Side chain changes in a minibinder against a MarR family regulator

The target was a MarR family transcriptional regulator from Methanobrevibacter.

Target sequence: MVKMGVGEEKDIFDEMSLILLMYNISQNGIKFARLKSKELTNIRECYYLLKIYYSERELSQEDICDIFCQSKGTVAKTLRKLEDKGYIERIINKDNRRKYILKLTKKGDELIPVLKREADHWHNAVGLAEVSEETMDVIRTVARKSYNLVNE

Starting binder sequence: GREEQARRLAESVKEYLTEFLAEAEEDGIVERNELTYAAPVTAESLGILKKSLPAEDYERYRAEILDLLGRIAAIHAAQ

Modelled complex:
């Protein structure tokens, strides 16, 4: 709030919890991305493509279910959309015909730099790239505690 | 100002829940973690709206938002 100074009134963001603040940042990031590309406005699709791209090993549909903690139905639908759009292909695993390996097509590979550039653009525009490591460490600590509380 | 920000928050929450409901109606699937995330965001947002908007506007948004969330929850319960 660069224009706010001495005597300024609090706005709704001053009353938000961290969770609601993060909701607003996330939702506005999705909206920002949609203004740049209608083709990949579904955040789940973007996460799947990036995971397949960055994975050091070949991934199956079951791996995606485990990684993202999502049902087989949700994953299957999302993968089908990505396949229909030409971004991924499925290769039947000859050692287990009930499983297949997910690979990016040339079109999928070419989309990755676009996704990375738009994510970087958003982070720079809202100042997320300027968040200090000290602040990040606080957030990481909270995230670890939350994970431990529900998995112990 | 604060009232205008609150109207934009209300519209953002409506848009989020509308898109969520549309996906849920299309495939009949609501993930539990999606619903667990949506409920507290909605509750806190409604609290802010109540403090920030004229009562008539708040009640209209509250009715619309709770209807959307309830319909999503009903799809989840039917799984």
């Amino acid at each position: 709030m660069v224009k706010m100074g001495v005597g300024e009134e609090k706005d709704i963001f001053d009353e938000m919890s961290l969770i609601l603040l993060m909701y607003n940042i996330s939702q506005n990031g999705i909206k920002f991305a949609r203004l740049k590309s209608k083709e990949l406005t579904n955040i789940r699709e973007c996460y799947y493509l990036l995971k397949i791209y960055y994975s050091e090993r070949e991934l199956s549909q079951e791996d995606i279910c485990d990684i993202f903690c999502q049902s087989k139905g949700t994953v299957a639908k999302t993968l089908r959309k990505l396949e229909d759009k030409g971004y991924i292909e499925r290769i039947i695993n000859k050692d287990n015909r009930r499983k297949y390996i997910l690979k990016l097509t040339k079109k999928g590979d070419e989309l990755i730099p676009v996704l990375k550039r738009e994510a970087d653009h958003w982070h720079n525009a809202v100042g997320l790239a300027e968040v200090s490591e000290e602040t990040m460490d606080v957030i990481r600590t909270v995230a670890r505690k939350s994970y431990n509380l529900v998995n112990e | 100002g604060r009232e205008e920000q609150a109207r934009r928050l209300a519209e953002s929450v409506k848009e989020y829940l509308t898109e969520f409901l549309a996906e849920a109606e299309e495939d009949g699937i609501v993930e539990r973690n999606e619903l667990t995330y949506a409920a507290p965001v909605t509750a806190e947002s409604l609290g802010i709206l109540k403090k920030s908007l004229p009562a008539e506007d708040y009640e209209r948004y509250r009715a619309e938002i709770l209807d959307l969330l309830g319909r999503i929850a009903a799809i989840h319960a039917a799984q």

Every structure and every effect described here came from computational prediction, not from measurement.

The first variant combined L9P and E44D, and it ranked far worse than the starting design. Binder Leu9, in the first helix, had rested against target Ile12 and Met16, while binder Glu44, in the second, had hydrogen bonded to target Ser17 and touched Leu20. The variant could not be placed reliably on the target. Proline tends to break helices, making it a plausible cause, but the shorter acid may also have contributed.

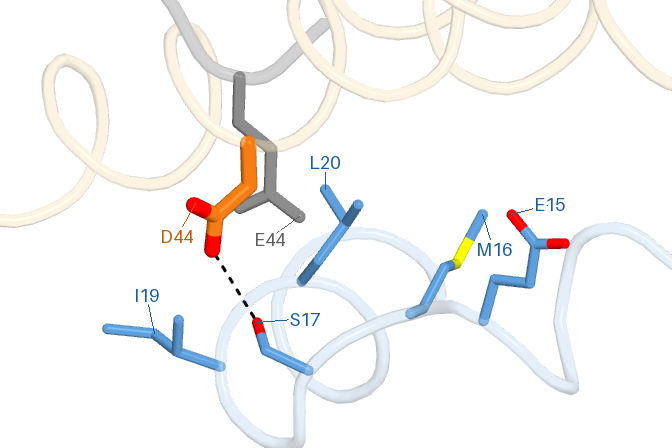
Binder mutation E44D, with the old side chain in gray, the new one in orange, and target residues including Ser17 and Leu20 in blue. In every panel, a dashed line is a polar contact in that particular model; the description keeps to bonds found in a majority of the models.

Pairing Q5L with E34W gave a predicted loss against the start. Binder Gln5 had lain along target Asp11, Ile12 and Phe13, hydrogen bonding to Asp11 and the Ile12 backbone, and binder Glu34 had formed a salt bridge with target Arg44. The new binding geometry was uncertain, but a leucine side chain cannot make hydrogen bonds, and tryptophan offers arginine no opposite charge.

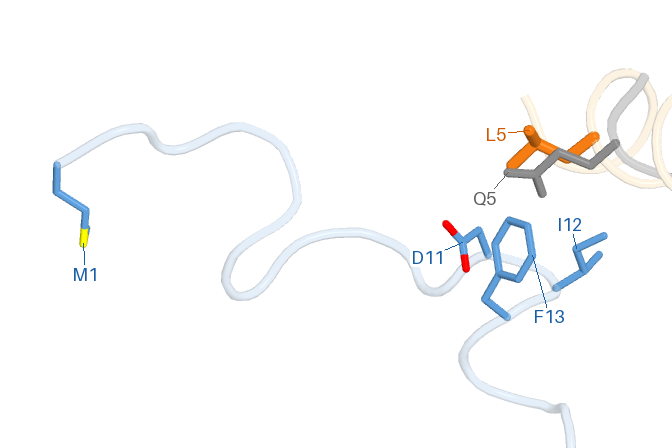
Binder mutation Q5L beside target Asp11, Ile12 and Phe13.

E34T together with E44I ranked worse than the start. These mutations removed the acids through which the binder's second helix reached target Arg44 and Ser17. Losing those polar links may explain the result, although no dependable model emerged to show what threonine and isoleucine did instead.

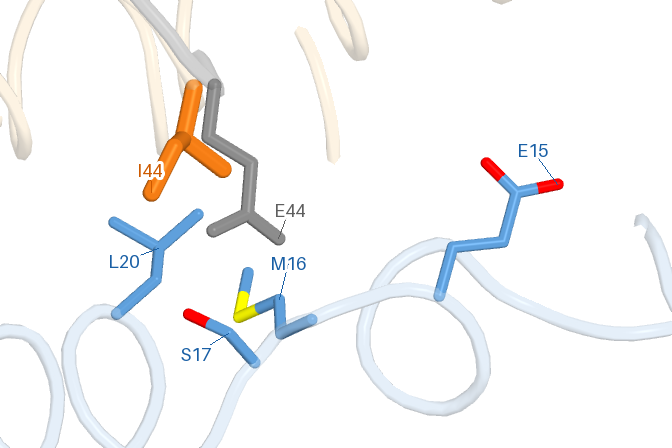
Binder mutation E44I near target Met16, Ser17 and Leu20.

The single mutation P40I ranked better than the start and became the current lead. Binder Pro40, in the second helix, had made no consistent contact, whereas isoleucine packed against target Ile19. The gain probably reflected this hydrophobic contact, a more regular helix without proline, or both. It came even though binder Glu44 lost its contacts with target Leu20 and the Ser17 backbone.

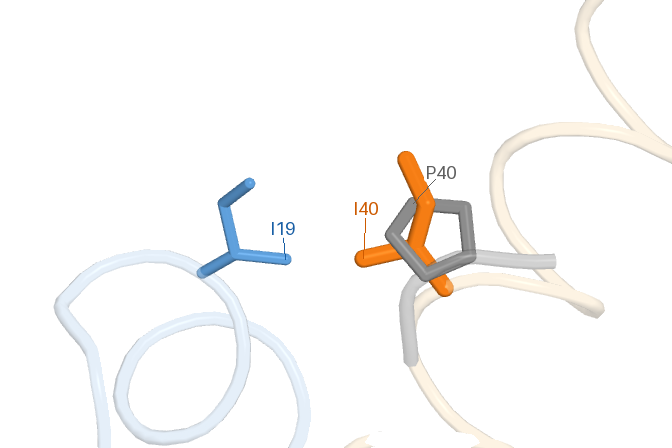
Binder mutation P40I next to target Ile19.

Adding E19L and I29V to the current lead produced a predicted loss. In the binder's first helix, Glu19 had formed a salt bridge with target Arg34, which leucine only grazed. In the following loop, binder Ile29 had sat against target Gly73, while the smaller valine merely brushed target Thr74 and Lys77. Either change could have been responsible, and the return of binder Glu44's earlier contacts did not compensate.

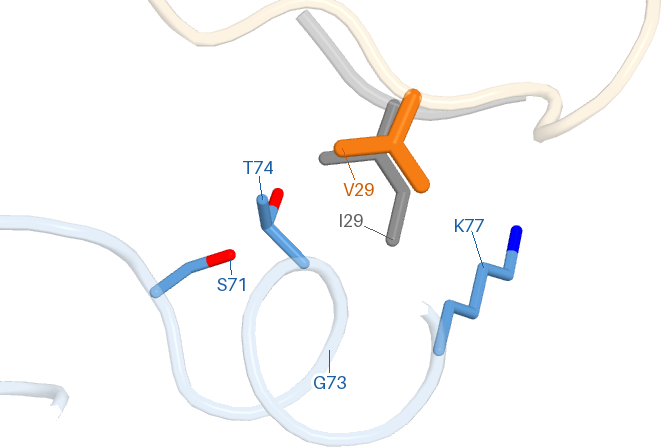
Binder mutation I29V among target Ser71, Gly73, Thr74 and Lys77.

The variant with D27L and I29E ranked far better and replaced the current lead. At the end of the binder's first helix, Leu27 lay against target Lys77 as aspartate had, and added a hydrogen bond to it from the backbone. Binder Glu29 kept the contact with target Gly73 and gained hydrogen bonds to target Ser71 and Thr74. Nearby, binder Glu26 settled against target Lys81, and binder Glu31 and Glu34 engaged target Gln70. The whole region seemed to fit more closely, though this comparison alone could not divide the credit.

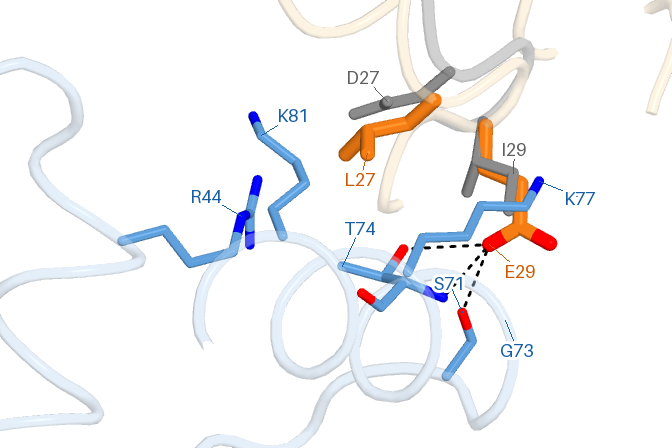
Binder mutations D27L and I29E with target Ser71, Gly73, Thr74, Lys77 and Lys81.

Q5H with Y37W brought a large predicted loss. Binder His5 still touched target Ile12 and Phe13, but lacked glutamine's hydrogen bonds to target Asp11 and the Ile12 backbone. Binder Trp37, in the second helix, preserved tyrosine's contact with target Tyr23 and also reached Ile19. The missing hydrogen bonds offered the more obvious explanation, but a cost from the bulkier ring could not be excluded.

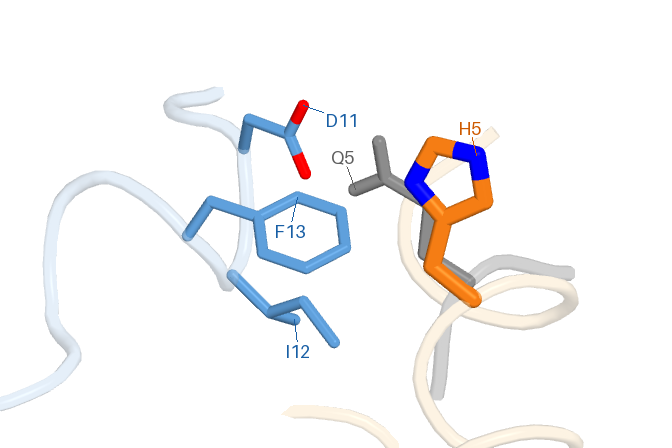
Binder mutation Q5H facing target Asp11, Ile12 and Phe13.

When Q5H was combined with Y16I, the variant ranked far worse than the current lead. Binder His5 retained only the contact with target Ile12. Binder Ile16 met target Tyr23 and Gln27 as tyrosine had, yet binder Ser12 lost its hydrogen bonds to that Tyr23, and binder Arg2 came away from target Ile12. Either mutation may have disturbed the seating of the first helix.

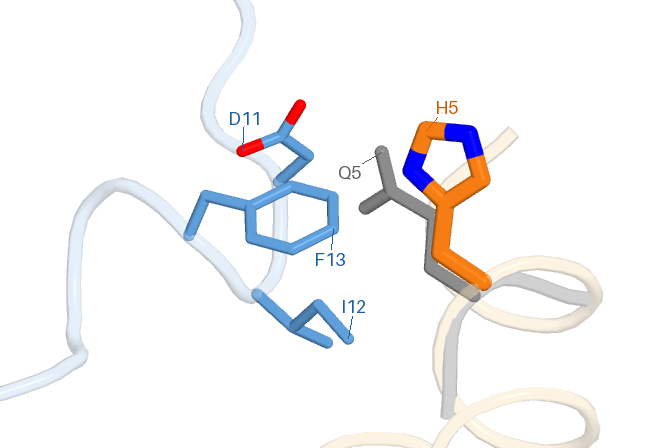
Target Asp11, Ile12 and Phe13 around binder mutation Q5H.

A variant carrying R2E and E44D ranked worse. Binder Arg2 had formed a salt bridge with target Glu15, and reversing its charge removed that bridge while leaving the contact with target Ile12. Binder Asp44 still reached target Ser17 and Leu20, but missed the hydrogen bond to the Ser17 backbone that glutamate made in the current lead. Both the charge reversal and the shorter reach were plausible costs.

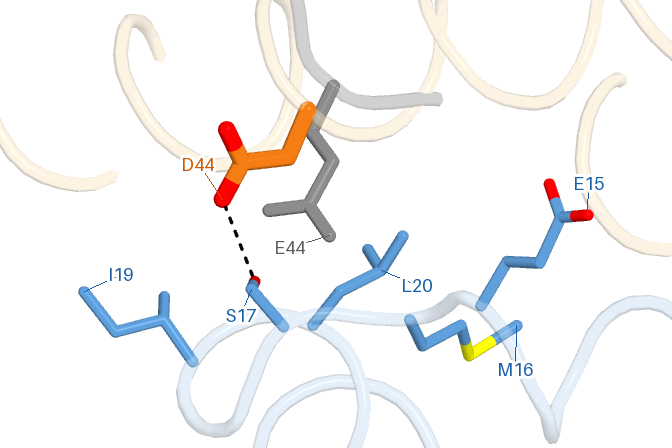
Binder mutation E44D alongside target Glu15, Ser17 and Leu20.

On its own, Y37E gave a predicted loss. Binder Tyr37 had packed against target Tyr23, whereas glutamate found no lasting partner. Binder Val13 also lost its backbone hydrogen bond to target Tyr23, and binder Ile40 parted from target Ile19. This largely nonpolar patch apparently suited an aromatic ring better than a charged group that is costly to remove from water.

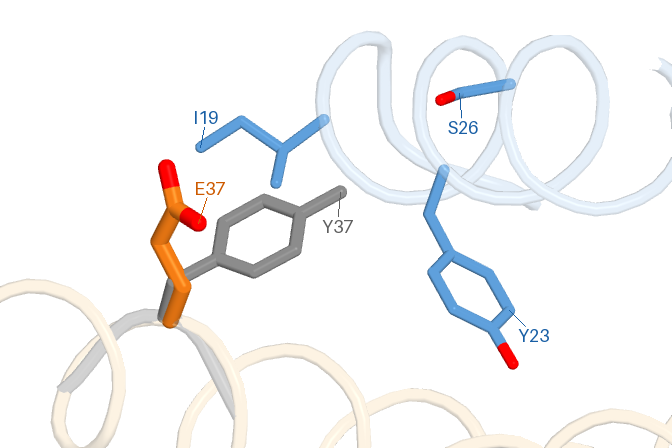
Binder mutation Y37E near target Ile19, Tyr23 and Ser26.

Together, E26R and Y37Q ranked far worse than the current lead. Binder Glu26 had formed a salt bridge with target Lys81. Arginine touched target Lys77 but placed a positive charge close to both lysines, while binder Gln37 failed to keep the contact with target Tyr23. Repulsion at one site and lost aromatic packing at the other may both have counted.

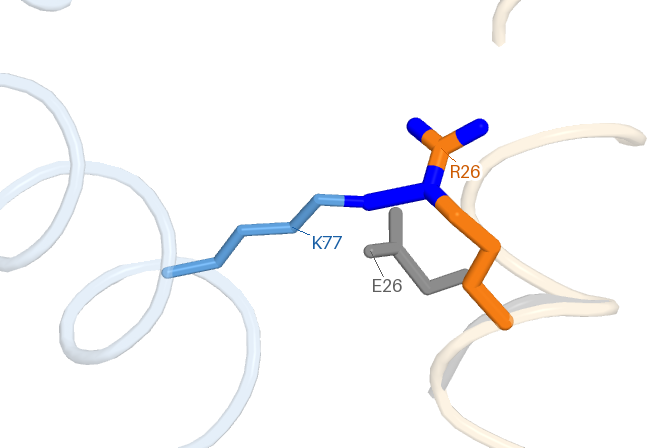
Binder mutation E26R beside target Lys77, with the old binder superimposed on the new pose.

E19D with E29I yielded a predicted gain, and this variant became the current lead. Binder Asp19 held the salt bridge to target Arg34 with a shorter side chain, and the binder's Glu15 now paired with that arginine too. Restoring binder Ile29 gave up the hydrogen bonds to target Ser71 and Thr74 while packing against target Gly73 and Lys77. Neither mutation was isolated, but the hydrogen bonds of Glu29 were evidently dispensable in this setting.

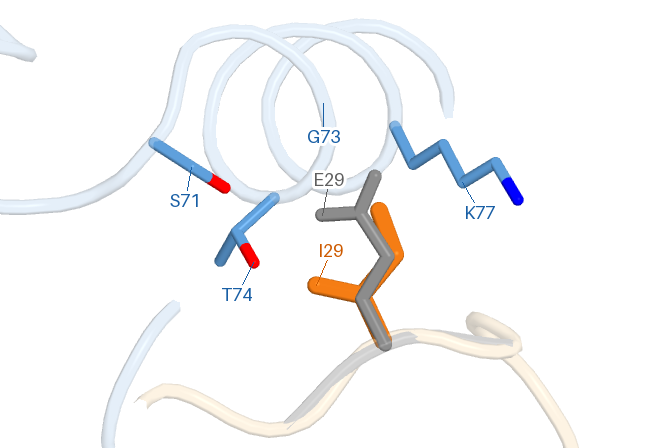
Binder mutation E29I with target Ser71, Gly73, Thr74 and Lys77.

The reversion L27D, made alone, ranked far worse. Binder Asp27 still touched target Lys77 but lost the backbone hydrogen bond to it. Binder Glu23, Glu26 and Glu31 also lost contacts with target Asn42, Lys81 and Gln70, respectively. This comparison isolated the value of Leu27. Although an acid might seem the natural partner for lysine, leucine favors helices and can lie along lysine's hydrocarbon stem, which may have kept the neighboring residues in position.

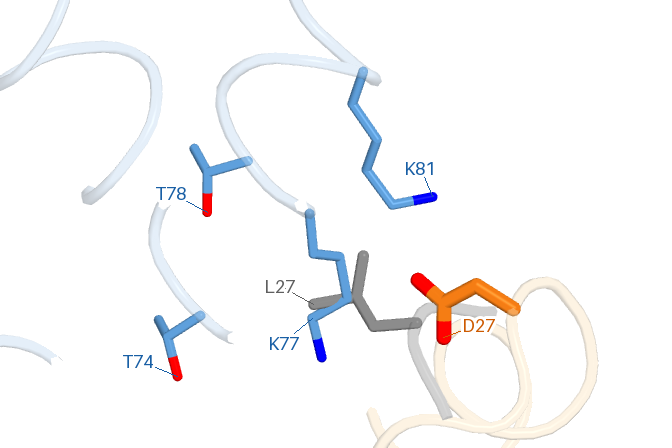
Binder mutation L27D among target Thr74, Lys77, Thr78 and Lys81.

Combining R2E and S45R led to a large predicted loss. In the current lead, binder Arg2 hydrogen bonded to the backbone of target Lys10, besides contacting target Ile12 and Glu15. Binder Ser45 only skimmed target Leu20. The variant had no trustworthy placement, so repulsion from target Glu15 and crowding by the new arginine remained conjectures.

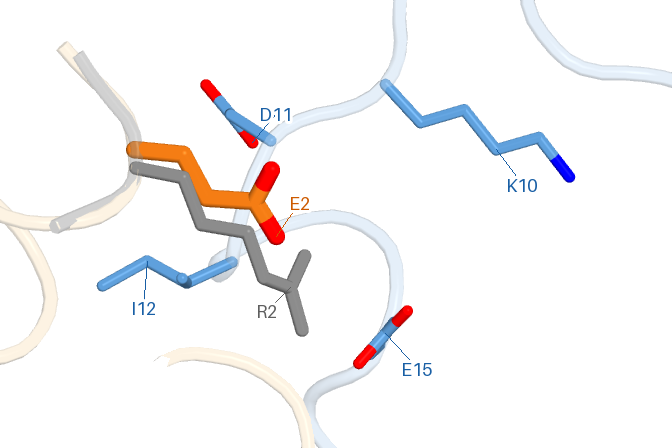
Binder mutation R2E near target Lys10, Ile12 and Glu15.

E23M by itself ranked worse than the current lead. Binder Glu23, in the first helix, had made a hydrogen bond to target Asn42 and a salt bridge to target Arg44. Methionine touched both residues but supplied neither polar interaction, suggesting that simply filling this space was not enough.

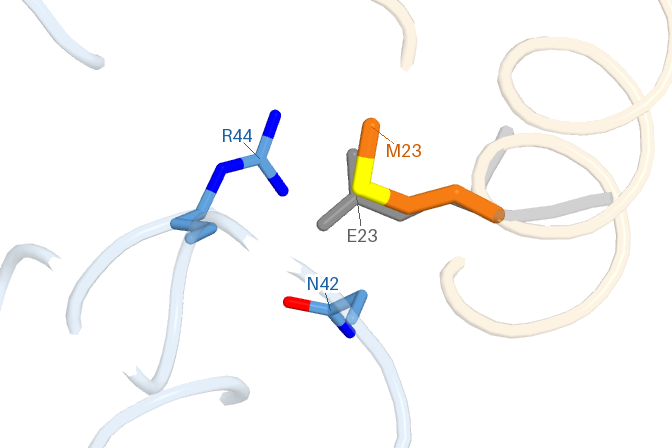
Binder mutation E23M beside target Asn42 and Arg44.

The loop mutation I29W resulted in a predicted loss. Binder Trp29 lay against target Ser71 and hydrogen bonded to it, abandoning isoleucine's contacts with target Gly73 and Lys77. The large ring probably fitted poorly over the glycine, and an added hydrogen bond did not make up the difference.

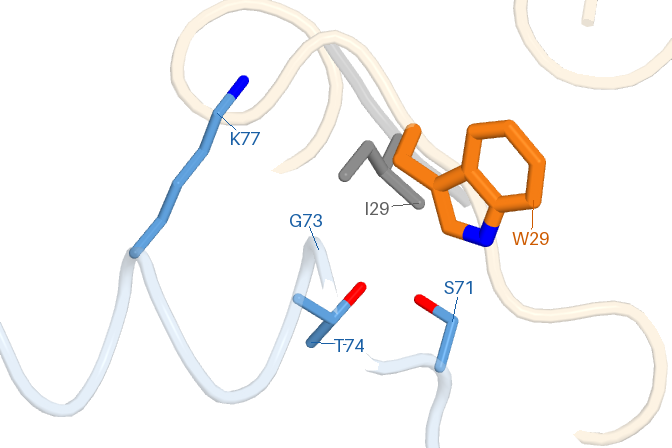
Binder mutation I29W facing target Ser71, Gly73, Thr74 and Lys77.

With Q5Y and I48R, the design ranked far worse. Binder Tyr5 covered the same target residues as glutamine, but without the hydrogen bonds. In the second helix, binder Arg48 kept the contact with target Ile12 but left Met16 for target Glu15, bonding to its backbone. Binder Arg2 and Leu9 both lost touch with target Ile12, so added bulk or charge may have disrupted this hydrophobic cluster.

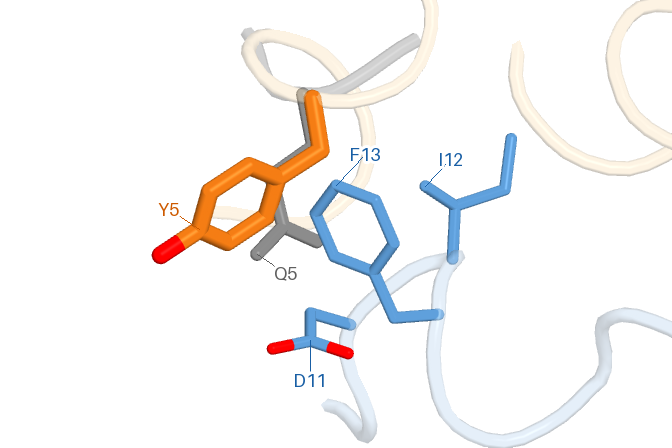
Binder mutation Q5Y alongside target Asp11, Ile12 and Phe13.

E31N plus E44S registered a large predicted loss. From the loop, binder Glu31 had packed against target Gln70 and Ser71 and hydrogen bonded to Ser71 and Thr74. The shorter, neutral asparagine scarcely reached Ser71. Binder Ser44 touched target Leu20 but no longer bonded to Ser17. Polar contacts thus disappeared at separate sites, and either could have mattered.

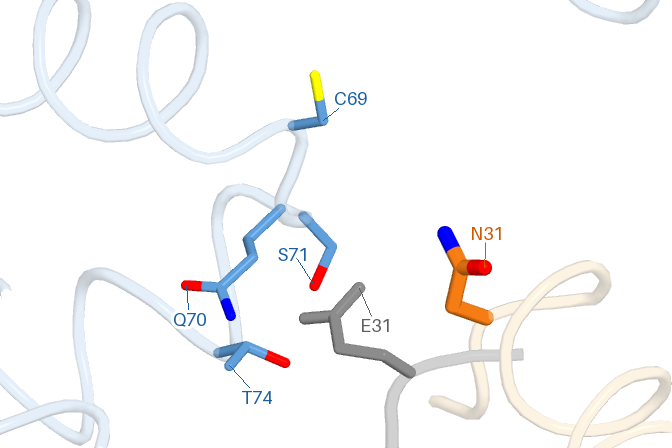
Binder mutation E31N near target Gln70, Ser71 and Thr74.

The pairing of E23D and E31N ranked far worse than the current lead. Binder Asp23 kept its charge but left target Asn42 and Arg44 for a salt bridge with target Lys77. Binder Asn31 touched target Ser71 without hydrogen bonding, and binder Glu26, Leu27 and Ile29 also lost contacts. Side chain length appeared to matter in this region, although the mutations could not be judged separately.

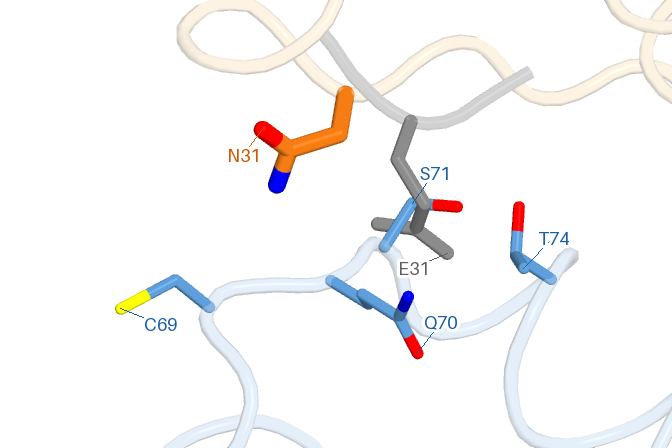
Target Cys69, Gln70, Ser71 and Thr74 around binder mutation E31N.

The best design overall carried E19D, D27L and P40I. It ranked far better than the start, and its interface was predicted with confidence.

Final binder sequence: GREEQARRLAESVKEYLTDFLAEAEELGIVERNELTYAAIVTAESLGILKKSLPAEDYERYRAEILDLLGRIAAIHAAQ

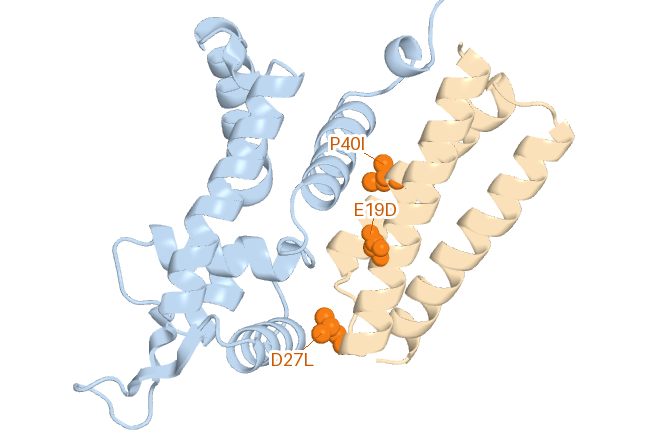
The final complex, with the target in pale blue, the binder in pale orange, and side chains that differ from the start as orange spheres.

The predictions favored a binder with nonpolar side chains at particular points along its helices and loop. The clearest evidence, from single mutations, supported binder Leu27 against target Lys77, Ile40 against target Ile19, Tyr37 against target Tyr23, and Ile29 rather than tryptophan over target Gly73. In the final model, binder Leu9 and Ile48 also covered target Ile12 and Met16, while binder Val13, Tyr16 and Val41 gathered around target Tyr23.

Around these contacts, the predictions favored polar groups of suitable charge and reach. Binder Glu23, facing target Asn42 and Arg44, had direct support. Paired mutations pointed less firmly to binder Arg2 for target Glu15, Gln5 for target Asp11 and the Ile12 backbone, an acid at position 19 for target Arg34, and Glu26 for target Lys81. They likewise supported keeping binder Glu31 for target Ser71 and Thr74, Glu34 for target Arg44, and Glu44 for target Ser17. The features to avoid, as far as the predictions showed, were proline within the binder's helices, aspartate at its position 27, glutamate at its position 37, like charges facing each other, and replacements that kept a contact while giving up the hydrogen bonds of binder Gln5, Glu23 or Glu31.